Client: The target is GTP cyclohydrolase from Undibacterium: MHYFLILVNYIRPLSEVDSHLQAHRDFLKTHYDAGHFLMSGARHPRDGGVILAQAPDVDTVAQWMKHDPFSVASVAEYQIIQWQASMSAAGWPLPEQAV

The starting nanobody, numbered sequentially like the target: QVQLVESGGGLVQPGGSLRLSCAASGSIFDSFAMGWYRQAPGKQRELVAHIFSSGSTNYADSVKGRFTISRDNAKNTVYLQMNSLKPEDTAVYYCNEAGYFILRADGILSAAYDSWGQGTQVTVSS

The predicted pose of the binder on its target:
Amino acid sequence: MHYFLILVNYIRPLSEVDSHLQAHRDFLKTHYDAGHFLMSGARHPRDGGVILAQAPDVDTVAQWMKHDPFSVASVAEYQIIQWQASMSAAGWPLPEQAV
Amino acid sequence: QVQLVESGGGLVQPGGSLRLSCAASGSIFDSFAMGWYRQAPGKQRELVAHIFSSGSTNYADSVKGRFTISRDNAKNTVYLQMNSLKPEDTAVYYCNEAGYFILRADGILSAAYDSWGQGTQVTVSS
């Protein structure tokens, strides 16, 4: 299991993106419930979002994101960055991942 | 910082086989995806195969069933076994370690960071 940072990058006007926003939130909910997604939010300026995820590899993350309504509607694309948590604040709500 | 050295290229007749090697040093080799790419003269570099940290693999359609990517974590080495070689497989072959990918709107997943070494030449001709 590894940590991933997912940068959601909008490639269409916000009005078109917003027409898929509720479906996107439902997609996020499914992955939060499954323990795949840990935290997410919109960027400023509003050109996309950020998702913190955990998965066995990047291919697994990519397969998930192909079903994001933003991806299905071709209104976003993604940068997916694998990283390792080596330090954290005391009392951070997520356990540190083993190597 | 990872350092990657490709080897195993050469001249081979159509239908022949080669095994390419990619030796990694100074890296967290088994934590990241590894890949092989190729570039023919006058063409853009294209993905050949990925092997992911889970051990799952992905291949370009043009090489499926003929090429096999594998990794040996004890040796920090990735291999590309190339069988049933065709003249259109002629290219310089490069390996790459990737933890940073782009998933495009068309569903194609590709490594975003492309630090390339010298590569290894594969030539398939009769």

Consultant: All structures and outcomes here come from computation, not experiment.

Client: Is F101L a gain-of-affinity substitution?

Consultant: No, predicted affinity falls sharply. The binder's Phe101, in CDR3, rests against target Val58 and shares a backbone hydrogen bond with Ile80. With leucine the complex cannot be modelled reliably, suggesting a smaller aliphatic side chain cannot replace the ring.

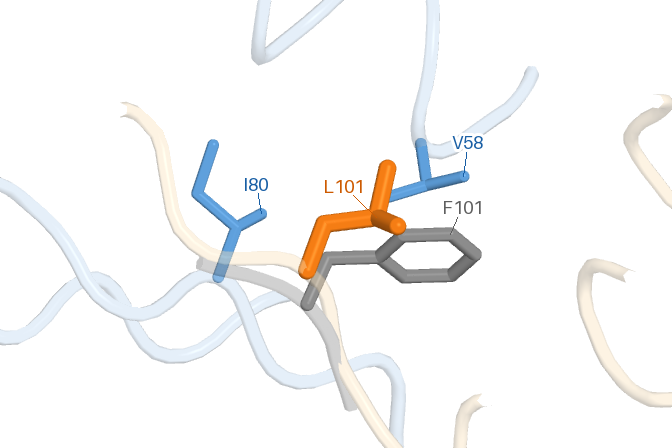
F101L near target Val58 and Ile80, with the old side chain gray, the new one orange and target residues blue. Only one of the repeated predictions is pictured each time, with dashes for its possible hydrogen bonds; only those that persist from model to model count as bonds in the text.

Client: What's the binding outcome of S31T+F32R+F101G?

Consultant: A large predicted reduction. In CDR1, Ser31's backbone hydrogen-bonds to target Gln82 and Phe32 leans on it. The variant has no dependable placement. Removing Phe101's ring could suffice, but the changes are not separated.

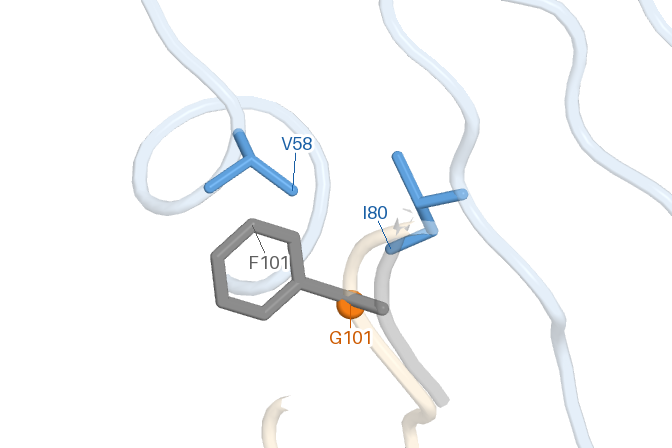
F101G near target Val58 and Ile80.

Client: True or false: G107Y would cost the binder some of its binding.

Consultant: True, predicted binding drops. The backbone of CDR3's Gly107 hydrogen-bonds to target Lys66. Tyrosine leaves the docking uncertain, perhaps because the loop needs glycine's flexibility or small size.

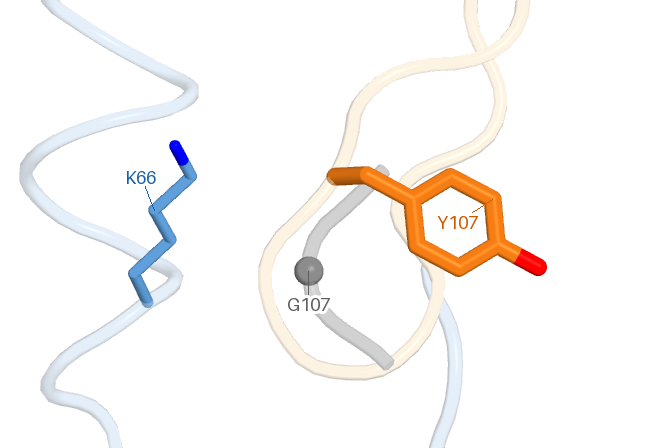
G107Y near target Lys66.

Client: What's Y100V+A105P+D114G likely to do to binding?

Consultant: Likely enhance it greatly, making this variant the incumbent. In CDR3, Val100 keeps Tyr100's contact with target Gln79 and Ile81 but loses the hydrogen bond to Gln79. Pro105 settles against target Ile11 and Ser74, which alanine only grazed, and the binder's Ile102 now meets Gln79. Position 114 has no lasting contact either way. Valine suits an extended backbone and proline may stiffen the loop, but no single change can take the credit.

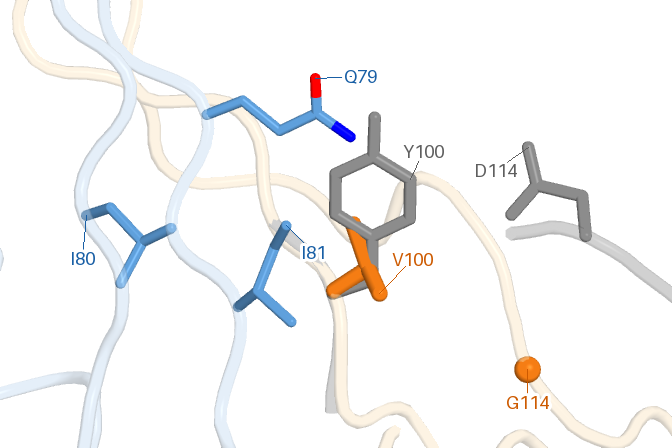
Y100V and D114G, with target Gln79, Ile80 and Ile81.

Client: Estimate whether S53N improves, impairs, or maintains binding.

Consultant: Likely maintains, so the incumbent stays. Ser53, in CDR2, only brushes target Pro56 and Asp57. Asparagine reaches Asp57 and hydrogen-bonds to target His2, perhaps merely replacing bonds to water.

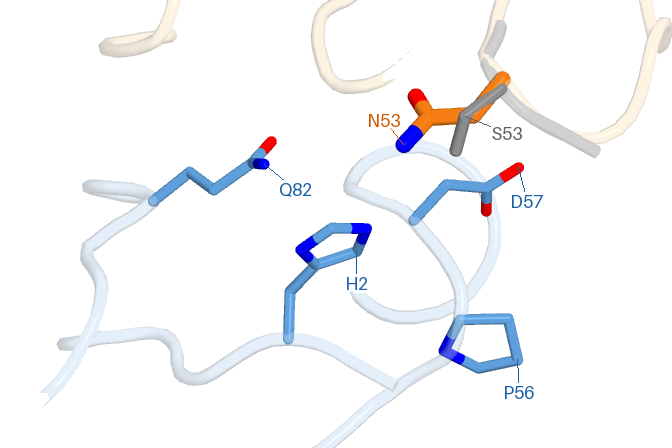
S53N with target His2, Pro56, Asp57 and Gln82.

Client: Does R104F raise affinity?

Consultant: No, predicted affinity drops steeply, and the binder's position becomes uncertain. Arg104, in CDR3, only skims target Glu77, so direct contact explains little. A positive charge may still suit that acidic neighbour better than a hydrophobic ring.

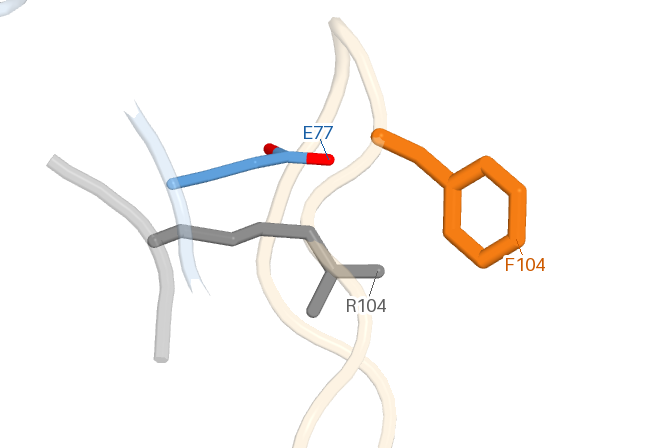
R104F near target Glu77, with the variant overlaid on the earlier design's pose.

Client: What's the binding outcome of S31N+L103F+L109F?

Consultant: A predicted reduction. Asn31 keeps the backbone bond to target Gln82 and adds contact with His2. Phe103 retains leucine's contacts with target Ala62, Met65, Lys66 and Tyr78, including the backbone bond to Tyr78. But Phe109 loses leucine's hold on target Val58 and Ala62, and Pro105 leaves Ile11 and Ser74, although the binder's Ile108 picks up Val58. The bulkier rings may displace CDR3.

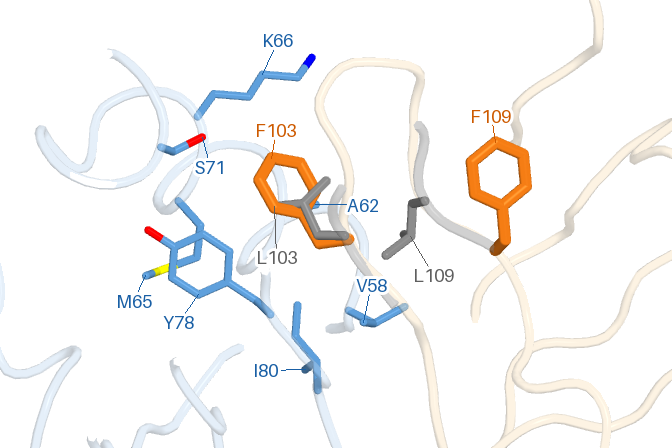
L103F and L109F, with target Val58, Ala62, Met65, Lys66 and Tyr78.

Client: True or false: I102L would cost some binding.

Consultant: False; predicted binding is retained, and the incumbent stands. Ile102 lies against target Gln79, whereas leucine just grazes Glu77 and Tyr78. That Gln79 contact seems dispensable.

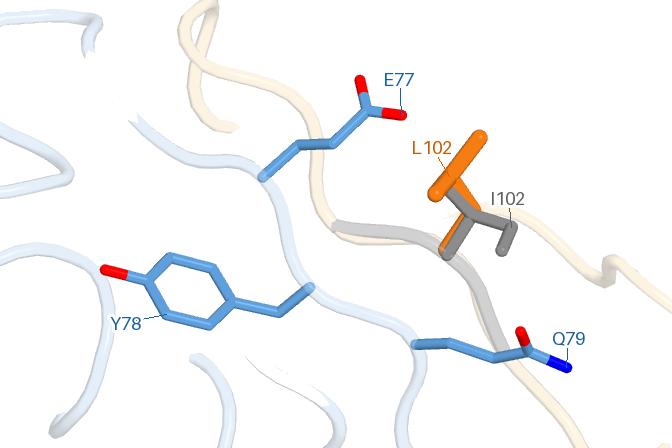
I102L with target Glu77, Tyr78 and Gln79.

Client: What's G99Y likely to do to binding?

Consultant: Likely enhance it, and Tyr99 joins the incumbent. This CDR3 position keeps its backbone hydrogen bond with target Gln82, while the binder's Leu109 loses Val58. The contacts don't explain the gain; replacing a flexible glycine may steady the backbone.

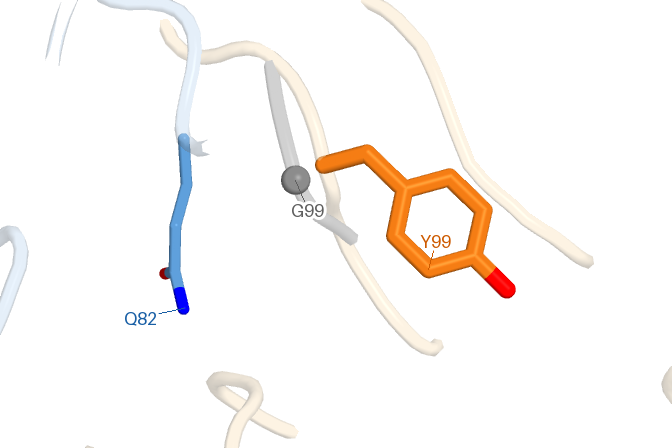
G99Y near target Gln82.

Client: Estimate whether S56Y+Y99N+F101Y improves, impairs, or maintains binding.

Consultant: Likely impairs it severely, with no reliable complex. In the incumbent, CDR2's Ser56 hydrogen-bonds to target Asp59, while Tyr99 and Phe101 pair with the backbone of Gln82 and Ile80. A hydroxyl on ring 101 might sit poorly by hydrophobic Val58, but any of the changes could be responsible.

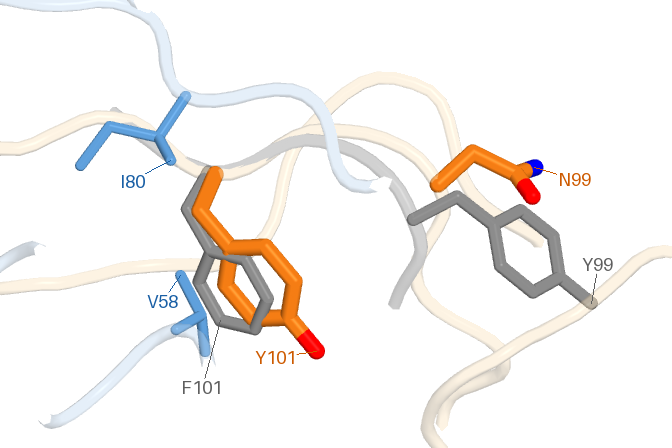
F101Y and Y99N, with target Val58 and Ile80.

Client: Is S31D a gain-of-affinity substitution?

Consultant: No, predicted affinity is essentially unchanged, so Ser31 stays. Aspartate gives up serine's hydrogen bond to target Gln84, touches His2 and keeps the backbone bond to Gln82, apparently an even trade.

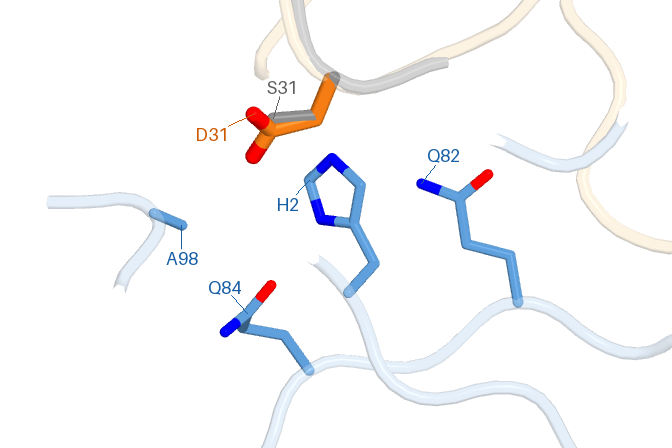
S31D with target His2, Gln82, Gln84 and Ala98.

Client: What's the binding outcome of S53Y+L103I+L109P?

Consultant: A large predicted reduction, with the binding mode unresolved. Ser53 has little target contact, but Leu103 nestles between a target helix and Tyr78, and Leu109 covers Ala62 on that helix. Isoleucine branches closer to the backbone and proline constrains it, so either could spoil the fit, as could tyrosine's bulk.

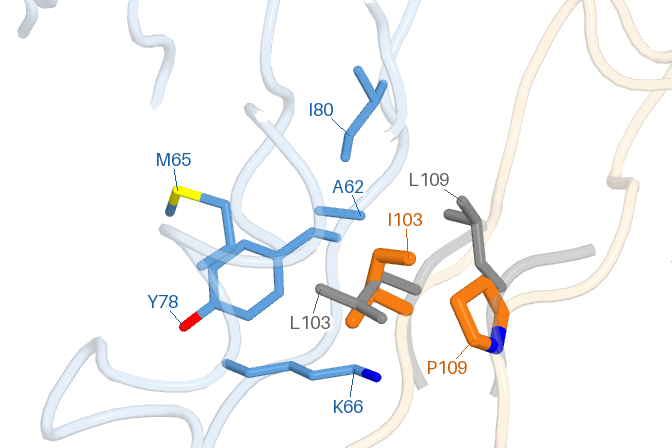
L103I and L109P, with target Ala62, Met65, Lys66, Tyr78 and Ile80.

Client: True or false: S53I+F101V+L103W would cost some binding.

Consultant: True, much predicted binding is lost, and no trustworthy placement emerges. Beyond altering peripheral Ser53, this shrinks the side chain at target Val58 and enlarges the one at Ala62 and Met65. A gap and crowding are both plausible.

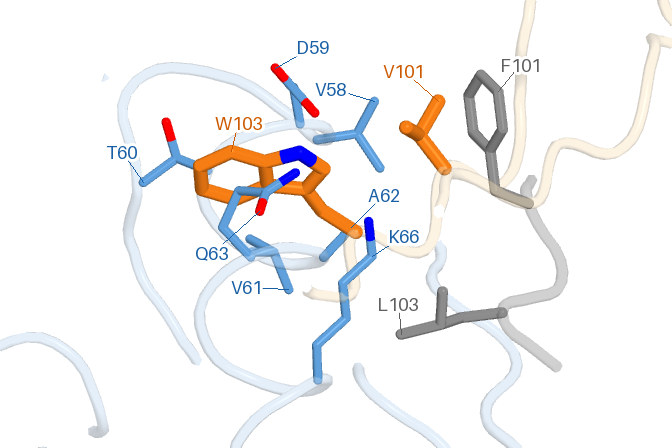
L103W and F101V near target Val58, Ala62 and Lys66, with the variant overlaid on the earlier design's pose.

Client: What's F52K+F101Y+R104Y likely to do to binding?

Consultant: Likely diminish it greatly; the docking is again uncertain. The incumbent's Phe52, in CDR2, spreads across target Asp57, Val58 and Asp59, and Arg104 now forms a salt bridge with Glu77. The variant removes that ring and that charge while altering Phe101, so the blame cannot be assigned.

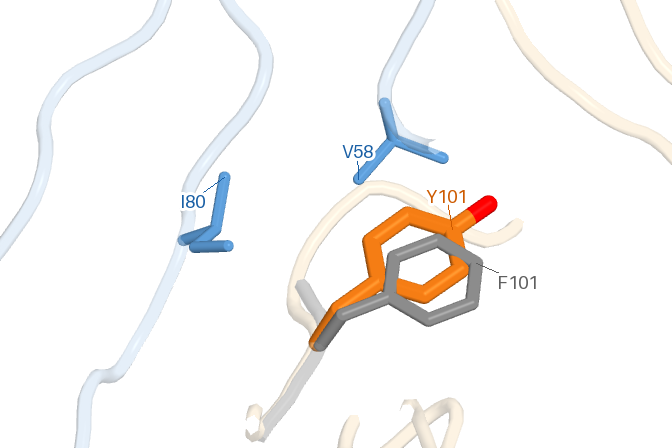
F101Y near target Val58 and Ile80.

Client: Estimate whether S53N improves, impairs, or maintains binding with Tyr99 present.

Consultant: Likely maintains, and serine stays. Asparagine hydrogen-bonds to target His2 and the Pro56 backbone and lies against Asp57, all of which serine scarcely reaches. Extra polar contacts here again seem to bring little.

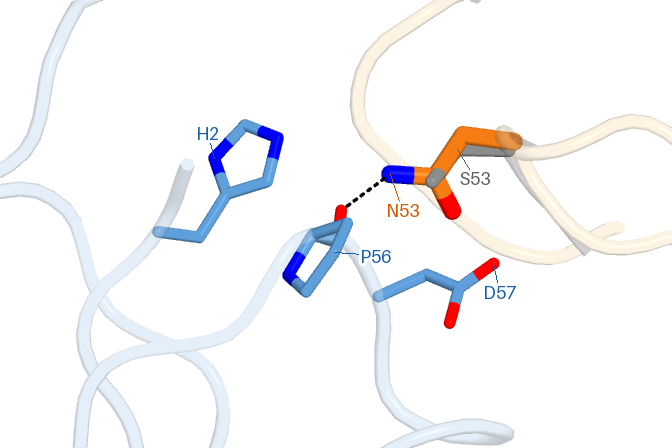
S53N with target His2, Pro56 and Asp57.

Client: Does S31Y+V100R+G107P raise affinity?

Consultant: No, predicted affinity falls sharply, without a credible complex. Tyrosine removes Ser31's hydroxyl near target Gln84, arginine brings charge to Val100's place on Gln79 and Ile81, and proline restricts Gly107, now only lightly touching Lys66. The last fits a need for glycine, though it is not isolated.

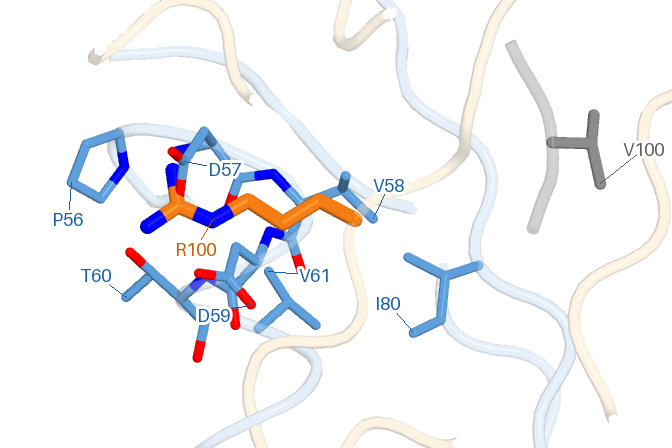
V100R with target Pro56 to Val61 and Ile80, with the variant overlaid on the earlier design's pose.

Client: Which design is best overall?

Consultant: The one carrying G99Y+Y100V+A105P+D114G. It is predicted to bind far better than the start, with moderate confidence in its interface: QVQLVESGGGLVQPGGSLRLSCAASGSIFDSFAMGWYRQAPGKQRELVAHIFSSGSTNYADSVKGRFTISRDNAKNTVYLQMNSLKPEDTAVYYCNEAYVFILRPDGILSAAYGSWGQGTQVTVSS

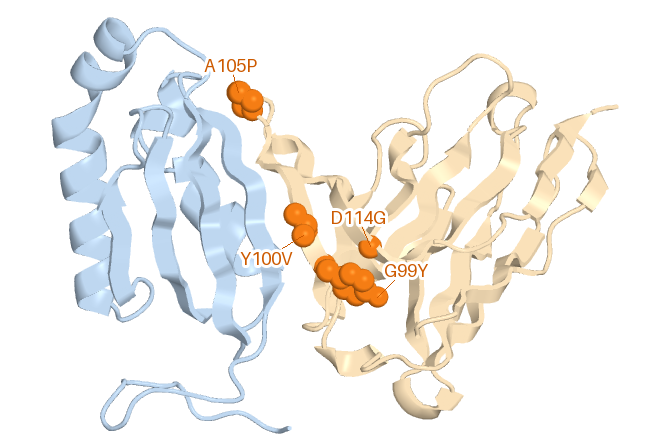
The final complex, target pale blue and binder pale orange, with side chains that differ from the start as orange spheres.

Client: What does this target want from a binder?

Consultant: The predictions favor a CDR3 running along the target's strand, with binder positions 99, 101 and 103 making backbone hydrogen bonds to Gln82, Ile80 and Tyr78. They favor phenylalanine at 101 against Val58, leucines at 103 and 109 against the helix around Ala62, arginine at 104 near Glu77, and glycine at 107. Tyrosine beats glycine at 99, while Val100 and Pro105 are supported only together with Gly114.

Around that core, the best model has Phe32 on target Gln82, and Phe52, Ser54 and Ser56 engaging target Asp57 to Asp59. Binder positions 31, 53 and 102 tolerate modest changes without predicted gain. The predictions argue most directly against shrinking Phe101 or putting an aromatic ring at 104 or 107, and, less cleanly, against extra bulk at 103 and 109.